A lone aspartate, set between two leucines on a helix, is the most distinctive residue of this site on FliT, a flagellar protein from Citrobacter koseri. The binder is a 122-residue nanobody. Every structure and binding effect here is computed, not measured.

Target sequence: MTNFIPSLTDWHALHALSITMLDLAHSGKWDELIEQEMNYVQLVEGIARNPISPGNTFLINQAKEILNAVLRNEAELKTLLQHRMEELRQLIDQTGKQQSVSTTYGNLAGNILFPSNLNQ

Starting nanobody: QVQLQESGGGLVQPGGSLRLSCAASGFTIDNHTISWVRQAPGEGREWVSSISLTGRSTYYDDSVKGRFTIARDNVKNTLYLLMDSLKSDDTAVYYCTTVIKNPGTGKYDVVWGQGTQVTVSS

Residues are numbered sequentially along each chain, not by an antibody scheme. Each design adds mutations to the incumbent, the best design so far. Initially that is the starting nanobody, which cannot be placed on FliT with confidence, so its contacts are unknown.

True or false: S50I in CDR2 with V110L in CDR3 boosts predicted affinity?

Result: False; it goes down. No reliable pose emerges to explain why, and both mutations are dropped.

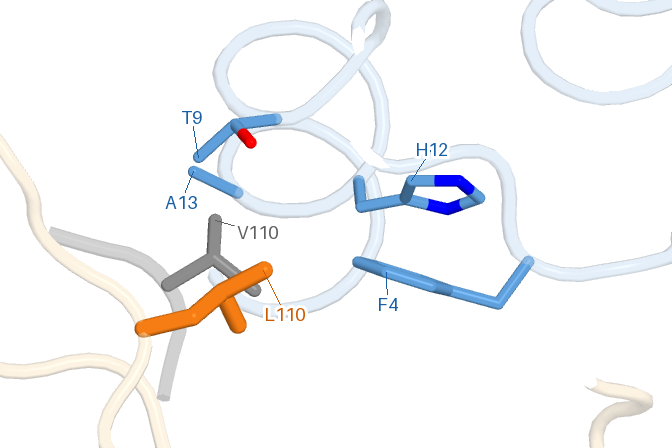
V110L, with the old side chain gray, the new one orange, and target Phe4, Thr9, His12 and Ala13 blue. The close-ups each come from a single predicted structure, whose polar contacts are dashed; a bond that most other predictions lack is treated as absent in the text.

Should we expect S57K in CDR2, with V99I and V110Y in CDR3, to change binding?

Result: No, predicted binding stays about level. The pose is still uncertain, and the incumbent stays.

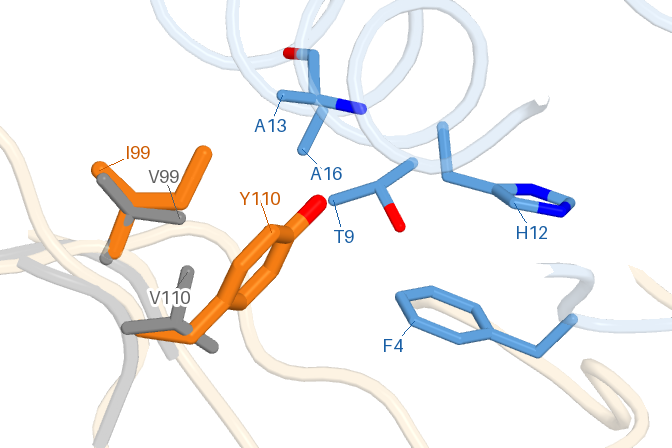
V110Y and V99I near target Phe4, His12 and Ala16, with the old binder laid onto the new pose.

Does binding go down after V99I alone?

Result: Yes, predicted binding falls. Without a trustworthy pose, the cost of this slightly larger side chain goes unexplained.

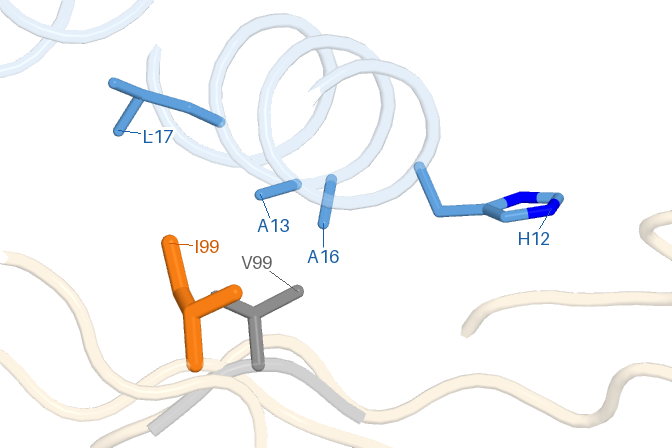
V99I beside target His12, Ala13, Ala16 and Leu17.

Is a design with T54S and R56G in CDR2, plus V110I, worse at binding than the incumbent?

Result: No, it is predicted to be roughly equivalent. Its placement remains unresolved, and nothing carries forward.

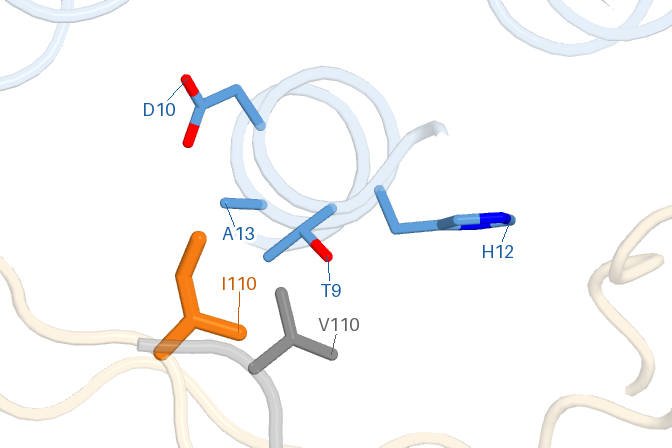
V110I beside target Thr9, Asp10, His12 and Ala13.

Does S52F, which puts an aromatic ring in CDR2, damage the interface?

Result: Yes, modelled binding suffers, again with no dependable contacts to interpret.

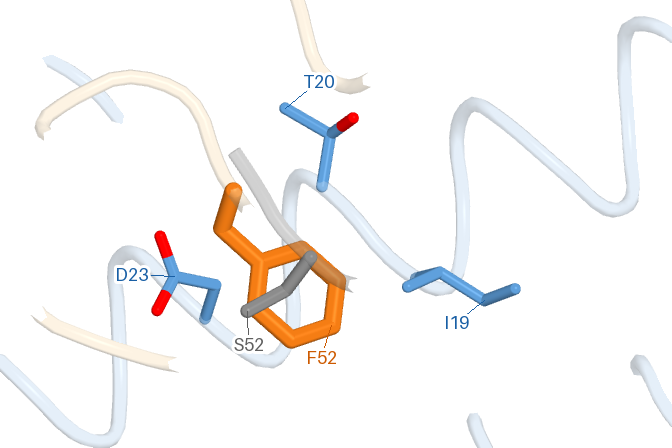
S52F beside target Ile19, Thr20 and Asp23.

Is S57V, a swap from polar to hydrophobic in CDR2, an upgrade?

Result: Yes, a predicted upgrade, and the new incumbent. The nanobody now takes a definite pose, with its Val57 against target Ile19, Leu22 and Asp23. A compact nonpolar side chain probably suits that greasy stretch of helix better than serine or the lysine tried earlier.

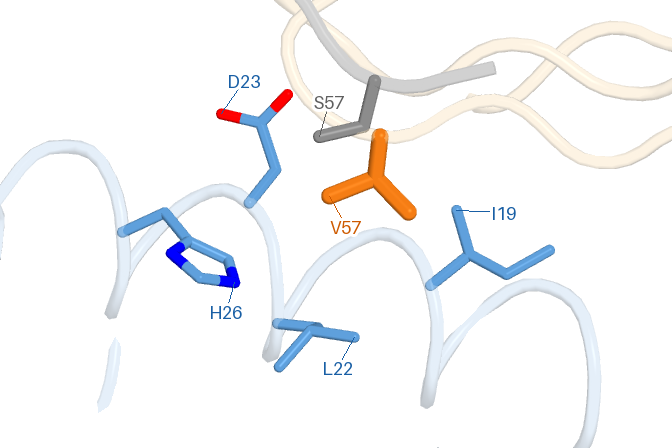
S57V beside target Ile19, Leu22, Asp23 and His26.

True or false: S52L, R56E and V110A together raise affinity? In the incumbent, Ser52 hydrogen-bonds to target Asp23, Arg56 rests on target His26, and Val110 touches target Phe4.

Result: False; predicted affinity drops sharply, and the pose becomes uncertain. Losing a hydroxyl, adding an acid near the target's aspartate and shrinking a hydrophobic contact could each contribute.

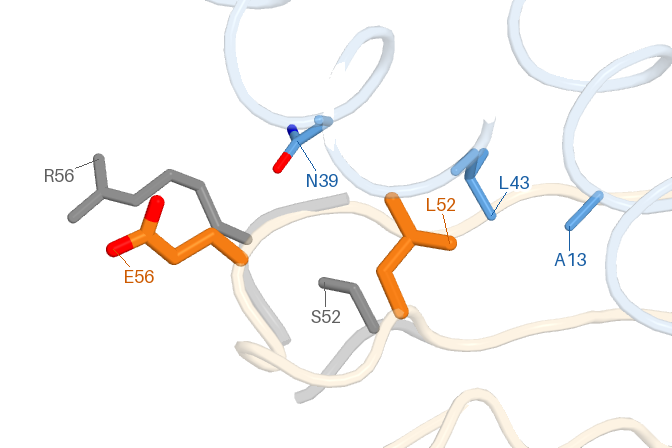
S52L and R56E with target Ala13, Asn39 and Leu43, the old binder laid onto the new pose.

Should we expect K101T to leave binding intact, or change it? Lys101 in CDR3 hydrogen-bonds to target Asn39 and Gln42.

Result: Change it, much for the worse in the prediction. No clear pose survives. Threonine is probably too short to reach the amides that lysine engages.

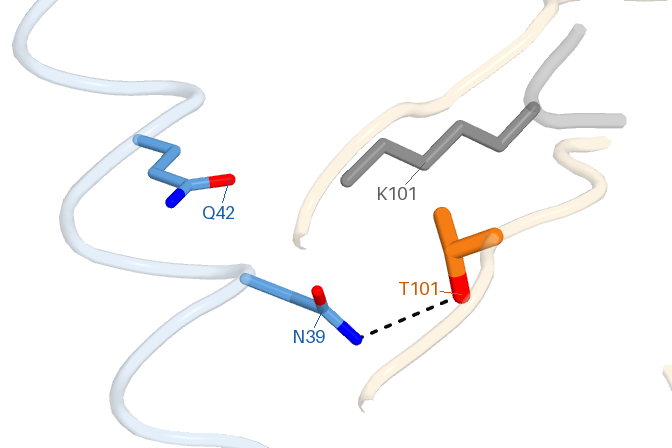
K101T with target Asn39 and Gln42.

Does binding fall after S52R, which offers target Asp23 a positive charge in place of serine's hydrogen bond?

Result: Yes, computed binding falls steeply, and the binder loses its defined placement. Opposite charges attract, but arginine likely needs more room than this position offers.

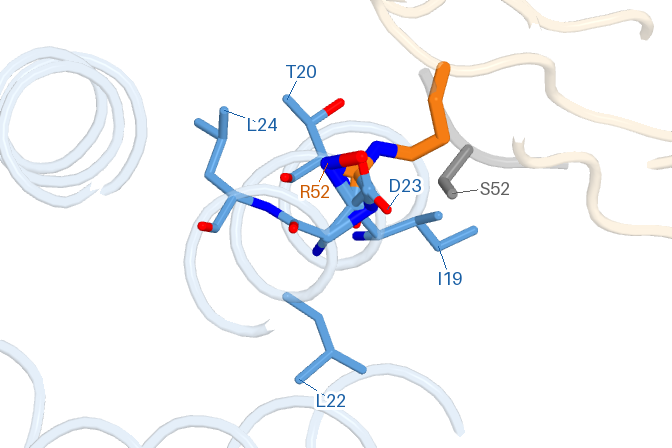
S52R beside target Ile19, Thr20 and Asp23.

Is the design with R56T and V57K worse at binding than the incumbent? Binder Arg56 touches target His26, while binder Val57 sits against target Ile19, Leu22 and Asp23.

Result: Yes, it is predicted to be far worse, with no settled pose. Putting a charge on the valine's hydrophobic patch is a plausible cause, though R56T may share the blame.

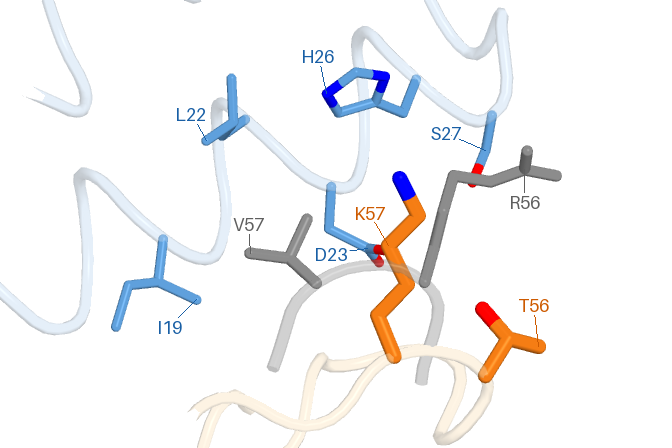
V57K and R56T near target Ile19, Leu22, Asp23 and His26.

Do S52W and T54Y damage the interface? Binder Ser52 and Thr54 both hydrogen-bond to target Asp23.

Result: No, predicted binding holds, but in a different pose. Binder Trp52 meets target Trp30, Ile34, Leu81, Arg84 and Met85, and binder Tyr54 meets target Glu37 and Met38. The rings find another, largely hydrophobic surface, so this is no evidence that they fit the original one. The incumbent stays.

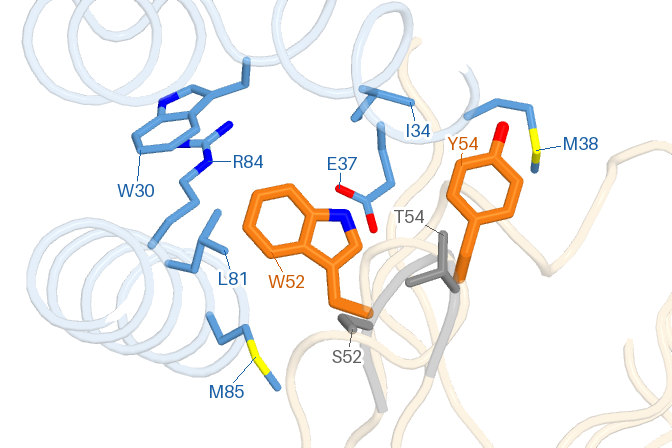
S52W and T54Y near target Trp30, Ile34, Met38 and Met85, with the old binder laid onto the new pose.

Is T33N an upgrade? Thr33 in CDR1 lies against target Ala16 and Ile19, and hydrogen-bonds to the target's Thr20 and Ala16 backbone.

Result: No, a predicted downgrade. Asparagine keeps the hydrogen bonds but gives up the packing against target Ala16, while CDR2 gains some contacts and loses others. Threonine's branched shape may fit better, although these mixed changes do not settle the cause.

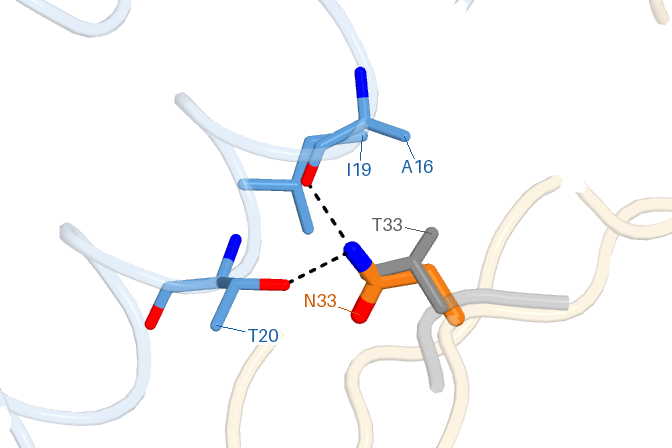
T33N beside target Ala16, Ile19 and Thr20.

True or false: T54S with V110I boosts affinity? Binder Thr54 bonds to target Asp23 through backbone and side chain, and binder Val110 touches only target Phe4.

Result: False; predicted affinity stays about level, and neither mutation is kept. Serine preserves the hydrogen bonds, suggesting that threonine's methyl is dispensable. Isoleucine extends to target Thr9 and His12, with no net gain for the pair.

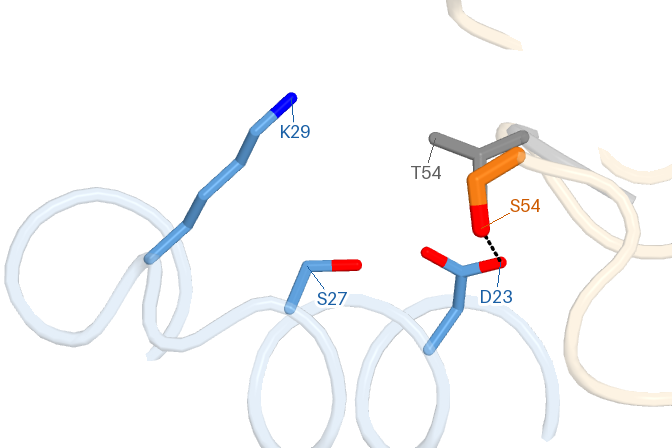
T54S beside target Asp23, Ser27 and Lys29.

Should we expect G104R and V110F, both in CDR3, to change binding? Binder Gly104 has no lasting target contact, and binder Val110 leans on target Phe4.

Result: Yes, predicted binding improves greatly, making this the incumbent. Binder Phe110 spreads across target Phe4, Thr9, His12 and Ala13, while binder Arg104 finds no steady partner. The ring filling that patch is the likelier explanation, but neither mutation is tested alone.

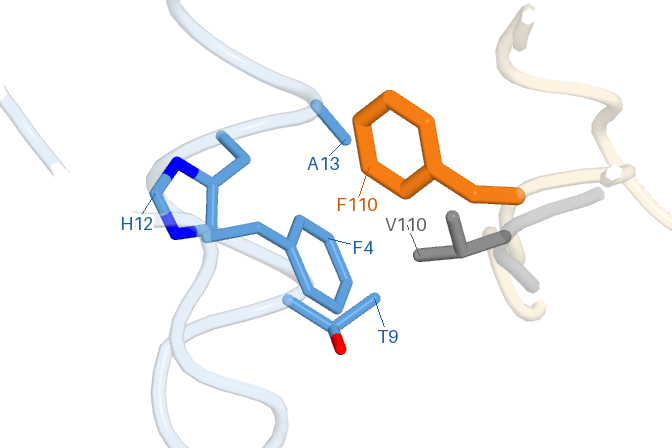
V110F beside target Phe4, Thr9, His12 and Ala13.

Does binding go down after T33V, T54S and F110L? Binder Thr33 touches target Ile19 and bonds to target Thr20, binder Thr54 holds target Asp23, and binder Phe110 covers the patch around target Phe4.

Result: Yes, predicted binding declines. Valine cannot hydrogen-bond to target Thr20, and leucine falls short of target Ala13. Either loss could matter, whereas serine retains the bonds to target Asp23.

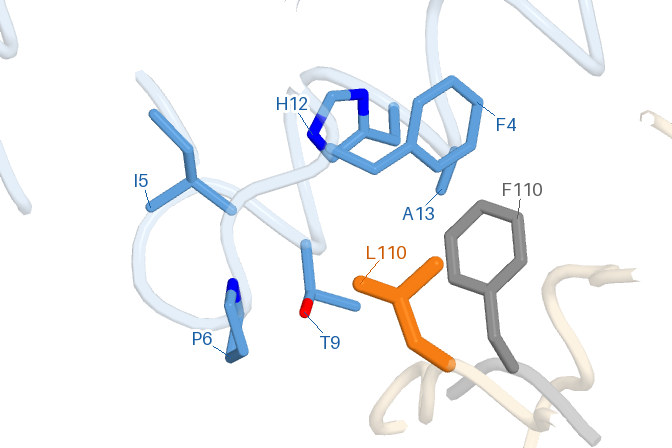
F110L beside target Phe4, Thr9, His12 and Ala13.

Is the T54R design, which replaces a hydroxyl bonded to target Asp23, worse at binding than the incumbent?

Result: Yes, it is predicted to be worse. Arginine forms a salt bridge with target Asp23 but also lies close to the positive target Lys29, and binder Leu53 loses its backbone bond to the aspartate. Those costs may outweigh the new attraction.

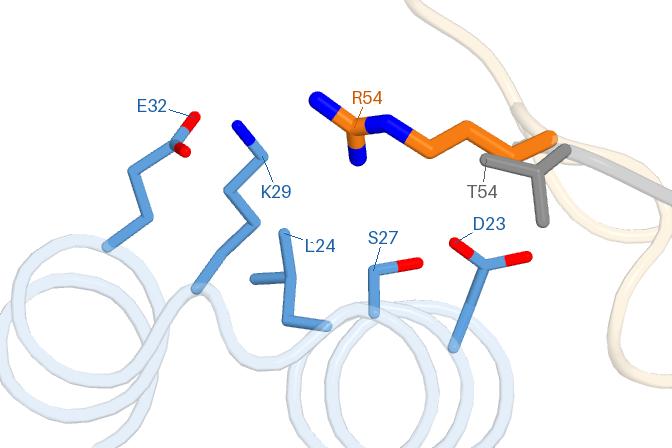
T54R near target Asp23, Ser27, Lys29 and Glu32.

Do T33M and S52K damage the interface? Binder Thr33 hydrogen-bonds to target Thr20, and binder Ser52 to target Asp23.

Result: Yes, modelled binding suffers badly, and no reliable pose remains. Both mutations replace short hydroxyl-bearing residues with long ones, which probably crowd the helix.

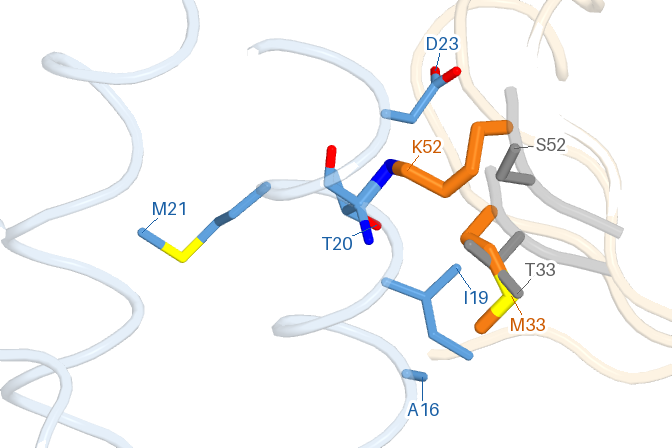
S52K and T33M near target Ala16, Ile19, Thr20 and Asp23.

Is T33I with Y108R an upgrade? Binder Thr33 engages target Ile19 and Thr20, while Tyr108 in CDR3 rests on target Ala13 and Leu43.

Result: No, a large predicted downgrade, with the pose left in doubt. The missing hydroxyl at binder position 33, a charge facing nonpolar target residues, or both could be responsible.

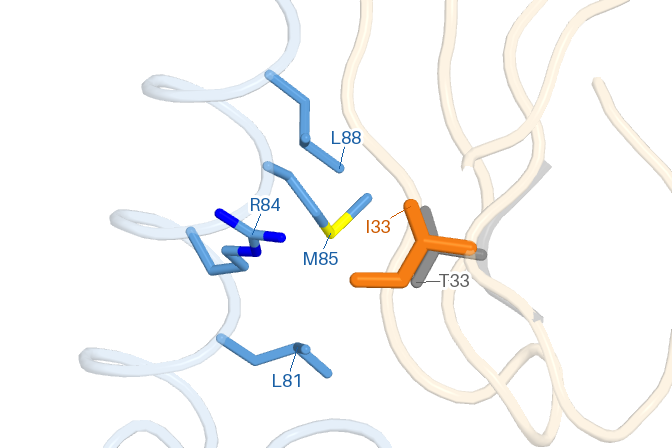
T33I with target Leu81, Arg84, Met85 and Leu88, the old binder laid onto the new pose.

True or false: L53Q, T54S and R56K in CDR2 boost affinity? Binder Leu53 lies along target Thr20, Asp23 and Leu24, its backbone bonded to the aspartate. Binder Thr54 also bonds to that aspartate, and binder Arg56 touches target His26 and Ser27.

Result: True, predicted affinity rises, and this becomes the incumbent. Glutamine gives up the leucine's backbone bond and its contact with target Leu24, but hydrogen-bonds to the backbone of target Thr20. Serine keeps hold of target Asp23, and lysine adds a hydrogen bond to target Ser27. Better polar matching may explain the gain, which belongs to the mutations jointly.

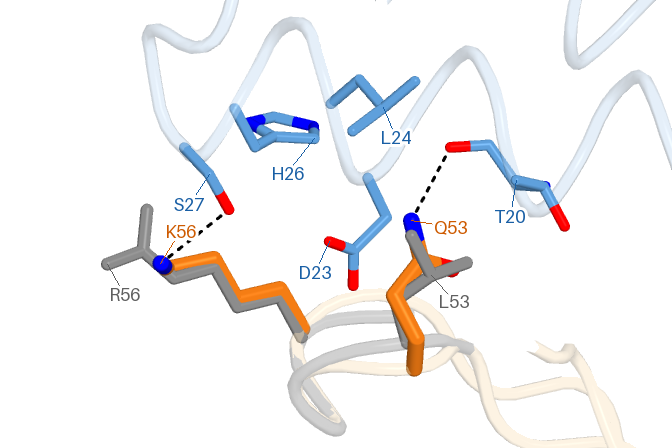
L53Q and R56K near target Thr20, Asp23, His26 and Ser27.

That design is the best overall. It carries L53Q, T54S, R56K, S57V, G104R and V110F, has a confidently modelled interface, and is predicted to bind far better than the start.

Final nanobody: QVQLQESGGGLVQPGGSLRLSCAASGFTIDNHTISWVRQAPGEGREWVSSISQSGKVTYYDDSVKGRFTIARDNVKNTLYLLMDSLKSDDTAVYYCTTVIKNPRTGKYDFVWGQGTQVTVSS

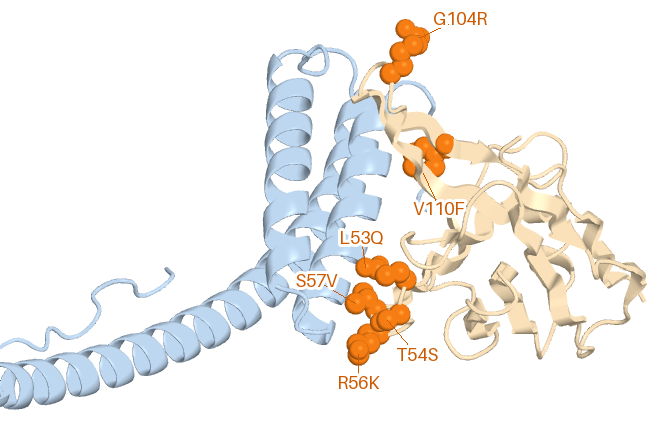
The final complex, with FliT pale blue, the nanobody pale orange, and side chains that differ from the start as orange spheres.

The predictions favor small hydroxyl-bearing residues against FliT's helix: binder Ser52 and a serine or threonine at 54 for target Asp23, and binder Thr33 for target Thr20. Around them, they favor compact, hydrophobic Val57 on the binder facing target Ile19 and Leu22, with the binder's Gln53 and Lys56 supplying further hydrogen bonds.

In CDR3, the favored designs put Phe110 on the target patch of Phe4, Thr9, His12 and Ala13, keep Tyr108 against target Leu43, and retain the long reach of Lys101 toward target Asn39. The binder's framework residues Arg45, Trp47, Asp61 and Trp112 hold the target's N-terminal loop, though no mutation tests them.

To keep this pose, the predictions argue against bulk at binder position 52, replacing Thr33, shortening Lys101 or putting lysine at 57. They also caution against simply aiming a positive charge at the target's aspartate: every design with arginine or lysine at binder position 52 or 54 fares worse.